# Design review: a helical minibinder against QseB

QseB is a bacterial response regulator, the DNA-binding half of a two-component signalling pair. The binder is a 66-residue minibinder whose two helices, helix 1 and helix 2, face the target.

Target sequence: MRLLLVEDDEILGDGLVAGLKMEGYAVDWLTNGKLADEALKLNAYELIVLDLNLPDMDGMSILKALRARKDETPVMVLTAKDTIFDRVSGLDSGADDFVIKPFELDEVCARLRALARRSEGRSAPTIEHNGIILDPASHQVTVNNDKIELSQKEFEILSFLMSNIGKVVSRSRLEESLYSWDSDVESNTVEVHIHYLRKKLDPGLIRTVRGVGYIIDSPDES

Starting binder sequence: MSELLKRVIRLEREIFKPYWPVTWLAIFARDEGNKKFLKKFLKILKILKKAGKKAERIKNEVKREE

Folding the sequences together gives this model.
């Protein structure tokens, strides 16, 4: 998942980049509002983390311009402002959520997952299917209460498929997700990660749709 | 996944856990004008980043051999 981070504080920004990359995001980091505004015009991001306190412009202006362009990309605002009025003003300008400094990385990541779930049409923080429970918060997967250890790429593929139960997900769509969250493109293919998932989980869970992609079938209704 | 790979993945995550609290310590020290402790916290961040990179390389090597 490709994320734009707009944060001018080099210490905070470096920590956020490191933490968000550990969570599987492909992070573009900009420290300047003008450059961020230009990047949003030229690139497709799936999530935006925007600090309002930028050296060259009001971060709110970037958000307003984005929404004026009819861009609905989820935006989380980082702010030192903690009054109810400031939070309401941010949401009225088109922010989807915001976090007050200082904050915990786990809080930011949980809120980013919630924003991603809303854009995917999900309502719950965990994903359950056929005795498999996937918890995005802990990066844990259990099968009938037994914990299963997955690599980050295996987890992201399983999460994406389980978020799209009953829908065929193309090989190229899975590659984009892996590419966006881990820049090491040449090392592994989707097929390798699917192989390990089948080995660690029920071999019948993930079905190949030849020439199209992969699917986790919807459970049968009785 | 091998037990070795599972434990290296966990190592990488455990090395990162202290990175975030130290990031805020560095920010607070800088904002208070405490150059002595800012320098110490930045040094800790550098050590953690180096350890994290080593753990990542080991993880990738284990993965390639499996």
């Amino acid at each position: 998942m490709r994320l734009l981070l707009v944060e001018d504080d080099e210490i905070l920004g470096d920590g956020l980049v490191a933490g968000l990359k550990m969570e599987g995001y492909a992070v573009d980091w900009l420290t300047n509002g003008k450059l961020a505004d230009e990047a949003l015009k030229l690139n497709a991001y799936e999530l935006i983390v925007l600090d309002l306190n930028l050296p060259d412009m009001d971060g709110m202006s970037i958000l307003k311009a984005l929404r004026a362009r009819k861009d609905e990309t989820p935006v989380m605002v980082l702010t030192a402002k903690d009054t109810i009025f400031d939070r309401v003003s941010g949401l009225d300008s088109g922010a989807d959520d915001f976090v007050i400094k200082p904050f915990e990385l786990d809080e930011v990541c949980a809120r980013l997952r919630a924003l991603a779930r809303r854009s995917e049409g999900r309502s719950a923080p965990t994903i359950e299917h056929n005795g498999i429970i996937l918890d995005p918060a802990s990066h844990q997967v259990t099968v009938n209460n037994d914990k299963i250890e997955l690599s980050q790429k295996e987890f992201e593929i399983l999460s994406f498929l389980m978020s799209n139960i009953g829908k065929v997900v193309s090989r190229s769509r899975l590659e984009e997700s892996l590419y966006s969250w881990d820049s090491d493109v040449e090392s592994n293919t989707v097929e390798v990660h699917i192989h390990y998932l089948r080995k660690k989980l029920d071999p019948g869970l993930i079905r190949t749709v030849r020439g199209v992609g992969y699917i986790i079938d919807s459970p049968d209704e009785s | 996944m091998s037990e070795l790979l599972k434990r290296v993945i966990r190592l990488e995550r455990e090395i990162f856990k202290p990175y975030w609290p130290v990031t805020w310590l560095a920010i607070f020290a800088r904002d208070e004008g405490n150059k002595k402790f800012l320098k110490k916290f930045l040094k800790i961040l550098k050590i953690l980043k180096k350890a994290g990179k080593k753990a990542e390389r080991i993880k990738n090597e284990v993965k390639r051999e499996e």

The site on QseB has a nonpolar core with acidic residues around it. One target helix offers Ile11, Leu12, Gly15, Leu16, Ala18, Gly19 and Met22, with Asp14 among them and Asp9 in the loop just before. Beside it lie the loop from Lys101 to Glu104 and the start of the next helix, at Leu105.

Helix 1 of the binder makes most of the contacts. Its Trp20 and Trp24 cover the target's Leu12 and Phe103, and each side chain hydrogen-bonds to the backbone of Phe103. Phe16 sits among the target's Ala18, Gly19, Met22 and Leu105, while Arg30 pairs with Asp9. From helix 2, Lys49 pairs with Asp14.

All structures here are computed, and each effect on binding is a computational estimate, not a laboratory result. Each variant is compared with the baseline, the most favorable design so far.

## Glu12Ala/Thr23Asp

This variant is predicted to bind far worse, and the baseline stays. In the baseline, the binder's Glu12 packs against the target's Met22 and Thr23 against Ile11. The model of the variant is too uncertain for its new contacts to be read. A charged Asp23 probably suits nonpolar Ile11 poorly, but the pair does not show which mutation matters more.

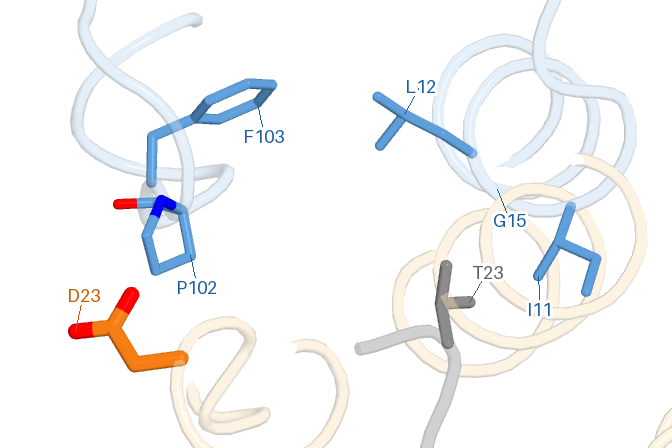
Close-up of Thr23Asp, with the variant laid onto the earlier design's pose: old side chain gray, new one orange, and target residues, including Ile11, Leu12 and Phe103, blue. In every panel, a dashed line is a polar contact in that particular model; only those that persist from model to model count as bonds in the text.

## Ile9Glu/Arg13Lys

The predicted effect is negligible, so the baseline is kept. Position 9 on helix 1 has no lasting contact with the target before or after. At position 13, Arg only grazes the target's Met22 and Glu23, whereas Lys settles against Met22. Both side chains are long and positively charged, which may be why the exchange is neutral.

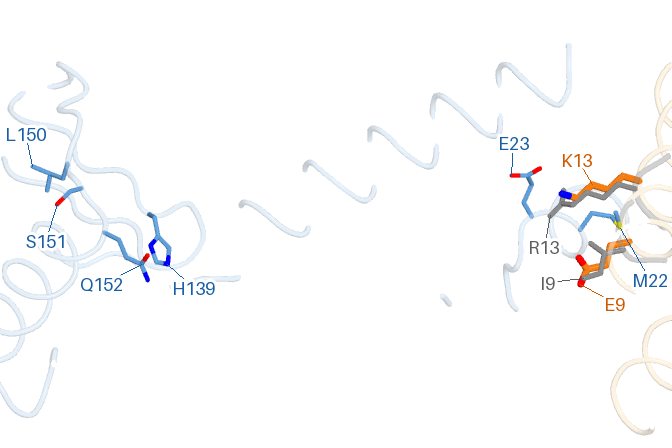
Close-up of Arg13Lys and Ile9Glu, with target residues including Met22, Glu23 and His139.

## Phe16Tyr/Thr23Ser

A predicted loss follows from this pair, and the baseline is unchanged. Tyr16 keeps the target's Ala18 and Met22 but gives up Gly19 and Leu105. Ser23 only brushes Ile11, and the binder's Arg13 gains contact with Met22. The hydroxyl of Tyr16 may be unwelcome in such a nonpolar pocket, though Thr23Ser could share the blame.

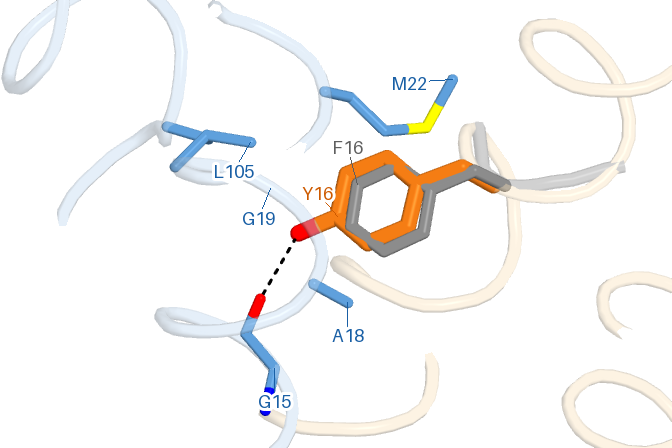
Close-up of Phe16Tyr, with the old binder laid onto the new pose and the target's Ala18, Gly19, Met22 and Leu105 among the residues drawn.

## Ala26Tyr/Arg30Gln

The complex is predicted to be strongly destabilized, and the variant is not carried forward. Arg30 forms a salt bridge with the target's Asp9 in the baseline; Gln30 merely skims that residue. Tyr26 still touches Ile11, but the binder's Ile27 and Leu42 both lose it, while Thr23 gains Leu12. Neutral Gln cannot replace the charge pairing, a likely part of the loss.

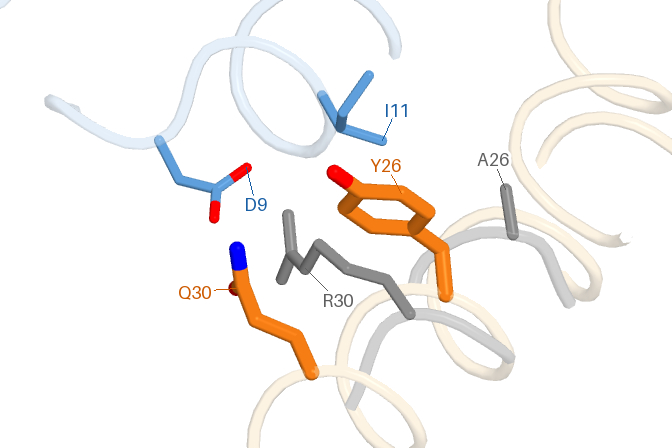
Close-up of Arg30Gln and Ala26Tyr, with the target's Asp9 and Ile11.

## Tyr19Gln/Phe28Trp

Predicted binding is essentially level with the baseline, which remains in place. Tyr19 hydrogen-bonds to the target's Asp14 and packs on Gly15; Gln19 holds neither. Trp28 likewise loses Phe28's contact with Pro102. The binder's Arg13 gains Met22, but the contacts do not really explain why losing two others costs so little.

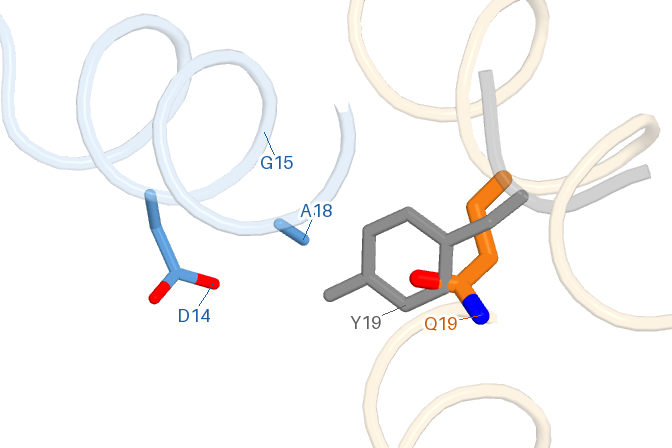
Close-up of Tyr19Gln, with the target's Asp14, Gly15 and Ala18.

## Tyr19Gly/Ala26Asn

Here the predicted loss is large, and the baseline stands. Gly19 has no side chain to reach the target's Asp14 or Gly15, and Asn26 replaces a small nonpolar residue that packs on Ile11. The modelled pose is too unsure to show what replaces those contacts. Polar Asn26 beside Ile11 is one plausible problem, but the two mutations are not separated.

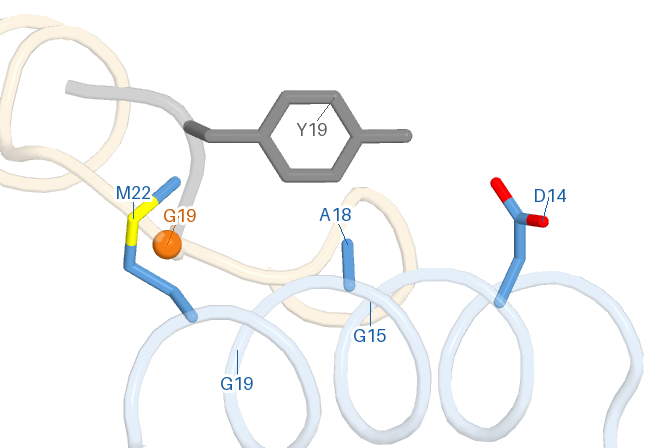
Close-up of Tyr19Gly, with the variant laid onto the earlier design's pose and target residues including Asp14, Gly15 and Met22.

## Phe16Met/Lys53Arg

This variant is predicted to bind better and becomes the new baseline, carrying Met16 and Arg53 forward. Met16 keeps the target's Met22 but loses Ala18, Gly19 and Leu105. Elsewhere, the binder's Arg13 now packs on Met22 and Thr23 reaches Gly15. Position 53, on helix 2, has no lasting contact with either residue. Met at least keeps position 16 nonpolar, but the contacts do not account for the gain.

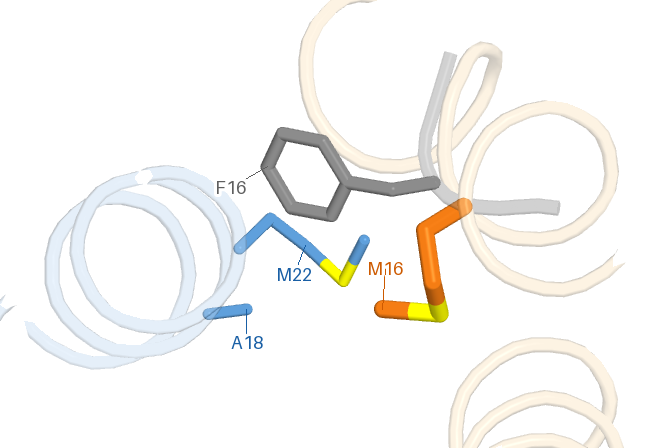
Close-up of Phe16Met, with the old binder laid onto the new pose and the target's Ala18 and Met22.

## Thr23Ile/Asn60Phe

The result is a predicted loss, leaving the baseline as it is. Ile23 keeps Thr23's contacts with the target's Ile11 and Gly15 and adds Leu12. Phe60, on helix 2, barely reaches Asp182, and the binder's Arg13 lets go of Met22. A nonpolar ring gains little beside an acidic residue, which may contribute; the fuller packing at position 23 evidently does not compensate.

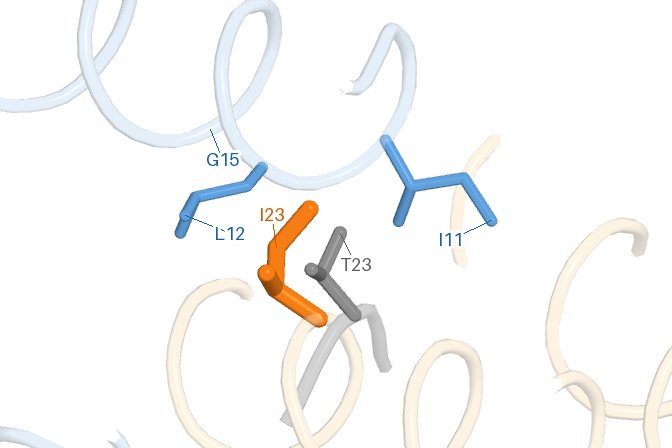
Close-up of Thr23Ile, with the target's Ile11, Leu12 and Gly15.

## Tyr19Trp/Trp24Thr

Predicted binding is far worse, so the baseline holds. Trp19 still packs on the target's Asp14, Gly15 and Ala18, and its side chain exchanges the hydrogen bond to Asp14 for one to the backbone of Gly15. Thr24 keeps none of Trp24's contacts with Leu12, Lys101, Pro102 and Phe103. The binder shifts, Trp20 loses its hydrogen bond to Phe103, and Phe28 leaves Pro102. Thr is probably too small to fill the space of Trp24.

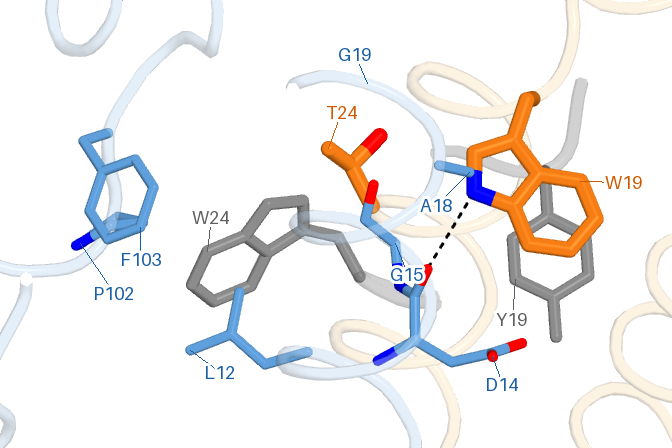
Close-up of Tyr19Trp and Trp24Thr, with target residues including Leu12, Asp14, Gly15, Pro102 and Phe103.

## Phe37Ala/Lys54Glu

This variant is predicted to bind about as well as the baseline, which is retained. Both positions lie on helix 2, and neither has a lasting target contact before or after. The absence of contact fits the neutral prediction, even though one mutation removes a ring and the other reverses a charge.

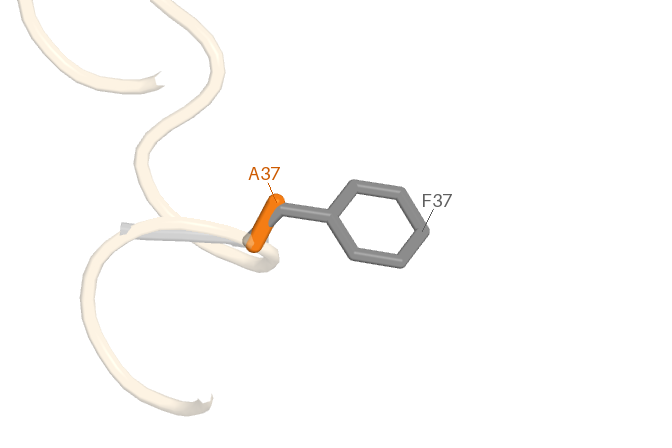
Close-up of Phe37Ala, with the old binder laid onto the new pose and no target residue close enough to be drawn.

## Glu12Ala/Tyr19Lys

A large predicted loss rules this variant out as a baseline. Ala12 no longer touches the target's Met22. Lys19 forms a salt bridge with Asp14 and packs on Asp14 and Ala18, but gives up Gly15, as does the binder's Thr23. Met1 also finds the target's Glu149. Small Ala12 cannot span the distance Glu12 covers, a possible cost that the new salt bridge does not offset.

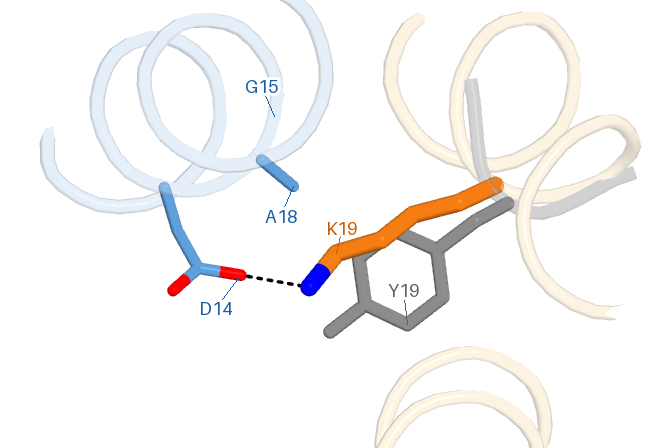
Close-up of Tyr19Lys, with the old binder laid onto the new pose and the target's Asp14, Gly15 and Ala18.

## Arg13Leu/Ile27Asp

The pair is predicted to destabilize the complex severely, and the baseline is kept. Before the change, the binder's Arg13 packs on the target's Met22, and Ile27 on Ile11 and Leu12. The new pose is not reliable enough to read. A charged Asp27 facing two nonpolar residues is the likelier culprit, although Arg13Leu is not tested alone.

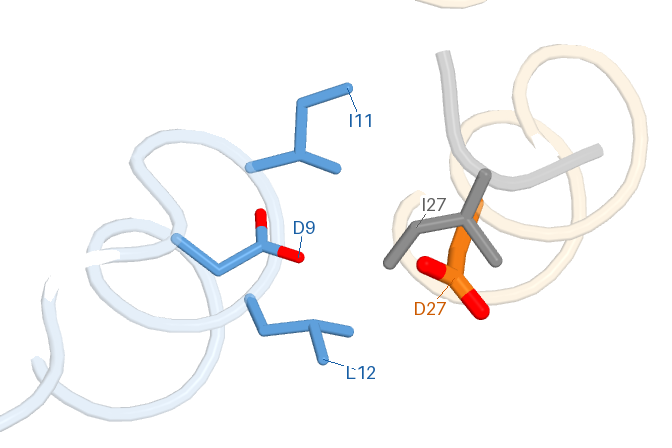
Close-up of Ile27Asp, with the target's Asp9, Ile11 and Leu12.

## Trp24Asp/Ala26Trp

Computed binding drops sharply, and the baseline does not change. Asp24 abandons Trp24's nonpolar contacts and sits near the target's Glu104, where like charges probably repel. Trp26 packs on Ile11, which Ala26 only grazes. The pose shifts: the binder's Glu12 loses Met22, Trp20 its hydrogen bond to Phe103, and Ile27 its hold on Ile11, while Lys17 gains Met22.

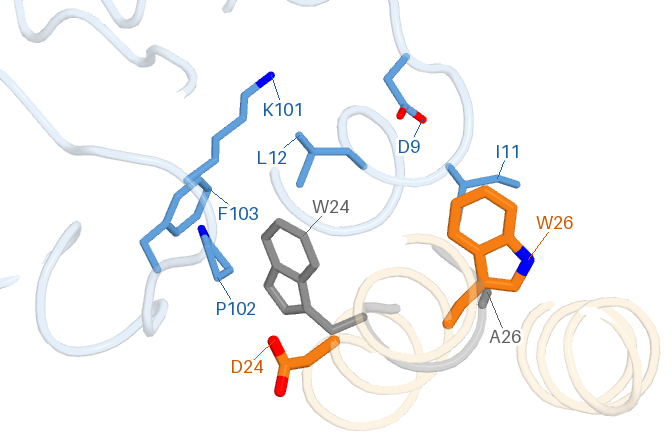
Close-up of Trp24Asp and Ala26Trp, with target residues including Ile11, Leu12, Pro102 and Phe103.

## Glu12Ile/Lys49Glu

Binding is predicted to be far worse, and the baseline remains. Ile12 still packs on the target's Met22, so that contact alone does not secure the position. Glu49 loses the salt bridge to Asp14, Tyr19 loses its hydrogen bond to the same residue, and Thr23 loses Gly15. Putting a negative charge where Lys49 met acidic Asp14 is a probable cause.

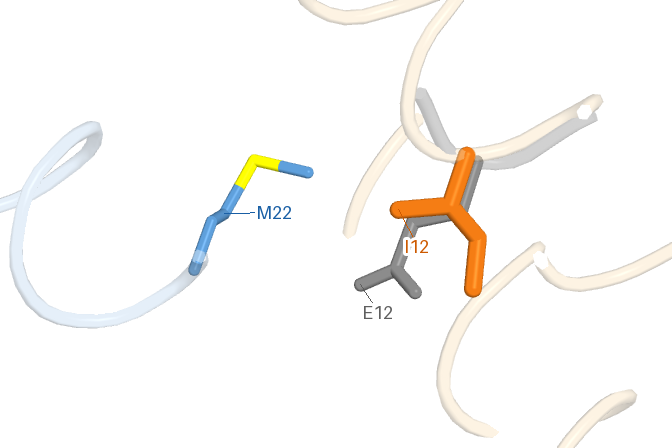
Close-up of Glu12Ile, with the old binder laid onto the new pose and the target's Met22.

## Leu11Ile/Trp24Phe

No meaningful change is predicted, so the baseline is not replaced. Position 11 has no lasting contact either way. Phe24 only skims the target's Pro102, Phe103 and Glu104, and the binder's Trp20 loses its hydrogen bond to Phe103. Phe28 also leaves Pro102, and Arg30 leaves Ile11. Phe24 remains aromatic and nonpolar, which may be why these losses are tolerated.

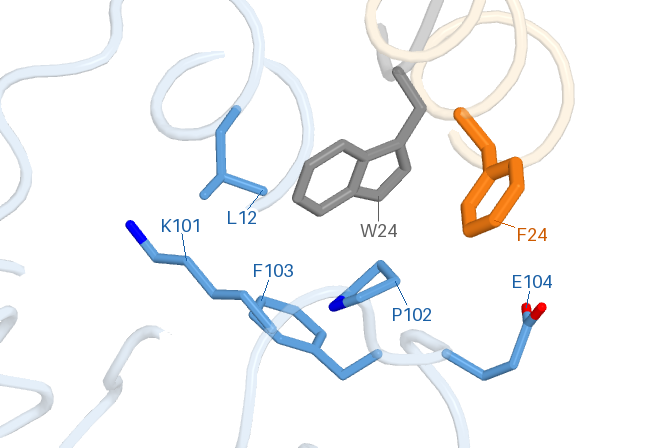
Close-up of Trp24Phe, with the target's Leu12, Lys101, Pro102, Phe103 and Glu104.

## Met16Phe/Lys49Arg

This combination brings a predicted loss, and the baseline keeps Met16 and Lys49. Phe16 regains the target's Ala18, Gly19 and Leu105 alongside Met22, and Arg49 preserves the salt bridge to Asp14. The binder's Tyr19 loses Ala18 and Thr23 loses Gly15. Those small losses do not clearly explain the result, since the two mutated positions look well satisfied.

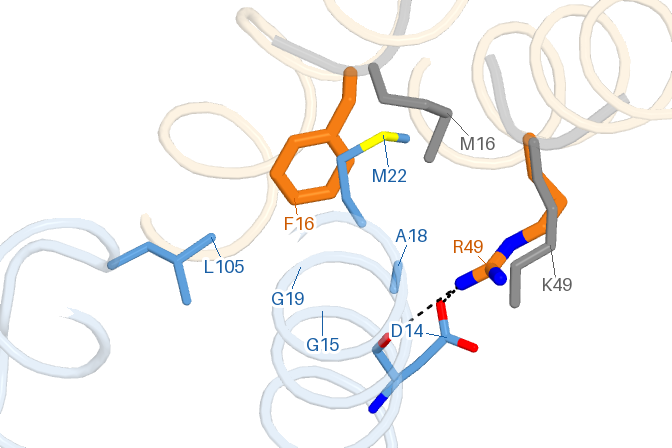
Close-up of Met16Phe and Lys49Arg, with target residues including Asp14, Ala18, Gly19, Met22 and Leu105.

## Pro18Ala/Pro21Asp

The variant is predicted to stabilize the complex and becomes the new baseline. Neither proline on helix 1 has a lasting target contact. Ala18 makes none either, and Asp21 lies near the target's Glu104, an unfavorable pairing of charges. Meanwhile the binder's Met16 gains the target's Ala18, Gly19 and Leu105, though Arg13, Tyr19 and Thr23 each lose a contact. Proline fits poorly inside a helix, so removing it may help.

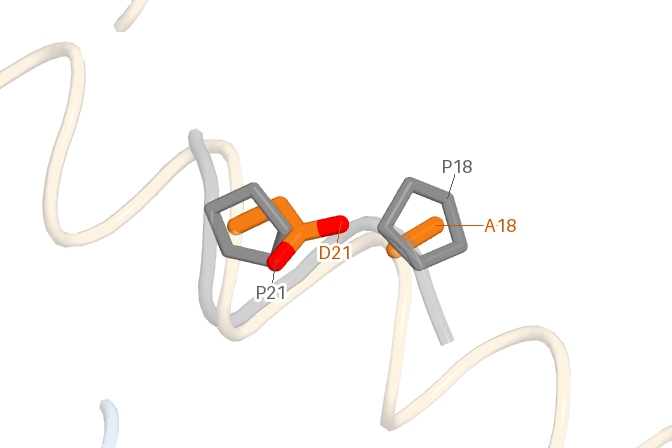
Close-up of Pro21Asp and Pro18Ala, with the old binder laid onto the new pose and no target residue close enough to be drawn.

## Glu12His/Glu56Ser

A steep predicted loss leaves the baseline in place. His12 still packs on the target's Met22. On helix 2, Glu56 packs on Trp181 in the current baseline, and Ser56 does not. The pose shifts, and the binder's Met16, Tyr19 and Lys49 all lose Trp181, while Tyr19 gains Ala18. Ser56 may simply be too short to hold Trp181, but Glu12His is an equal suspect.

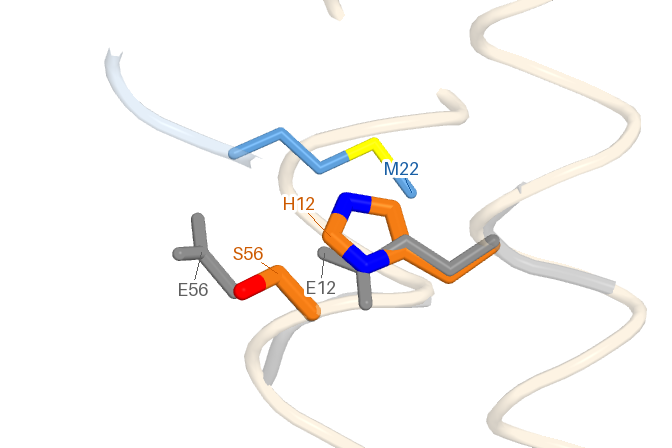
Close-up of Glu56Ser and Glu12His, with the old binder laid onto the new pose and the target's Met22.

## The resulting design

The best design is the Pro18Ala/Pro21Asp variant, which also carries Phe16Met and Lys53Arg. It is predicted to bind far better than the starting design, with a confidently modelled interface.

Final binder sequence: MSELLKRVIRLEREIMKAYWDVTWLAIFARDEGNKKFLKKFLKILKILKKAGRKAERIKNEVKREE

The original helix 1 contacts largely persist, and helix 2 now engages the target's loop around Trp181. Arg53 packs on Trp181, Asp182 and Ser183, and its side chain hydrogen-bonds to the backbone of Asp182. The backbone of Gly52 hydrogen-bonds to Trp181, which also meets the binder's Ile15, Met16, Tyr19, Lys49 and Glu56.

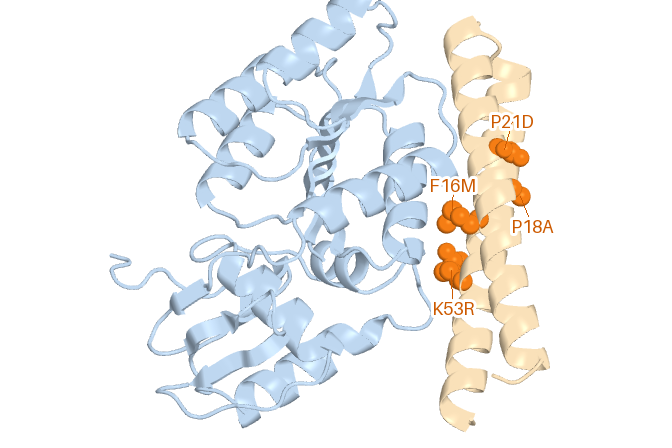
The whole final complex, with the target pale blue, the binder pale orange, and the side chains that differ from the start shown as orange spheres.

## What this target wants from a binder

The predictions favor a nonpolar helix 1 face with charged residues at its edges. Position 16 does best as Met; Phe and Tyr both fare worse, though always alongside another mutation. Position 24 wants an aromatic side chain: Phe is tolerated, while Thr and Asp accompany large losses. Trp20 is never varied, but its broad contacts argue for keeping it. Ile27 should stay nonpolar against the target's Ile11 and Leu12.

Basic residues suit positions 30 and 49, opposite the target's Asp9 and Asp14. At position 53, Arg is a sensible choice for the Trp181 loop, though its own effect is never isolated.

Some positions are best left alone even where the reason is unclear. Replacing Glu12 with Ala, Ile or His always coincides with a large loss, even when Met22 stays in contact. Thr23 gives way poorly to Asp, Ser or Ile, and Ala26 to Tyr, Asn or Trp. Position 19 tolerates Gln in one pairing, while Gly, Trp and Lys appear only in much weaker variants. Each of these verdicts comes from paired mutations and remains provisional.

The main things to avoid are acidic side chains facing the nonpolar core or the target's own acids, and small or polar replacements for Trp24. Asp21 shows that one acid near Glu104 can be tolerated. Positions 9, 11, 37 and 54, away from lasting contacts, appear freer to change.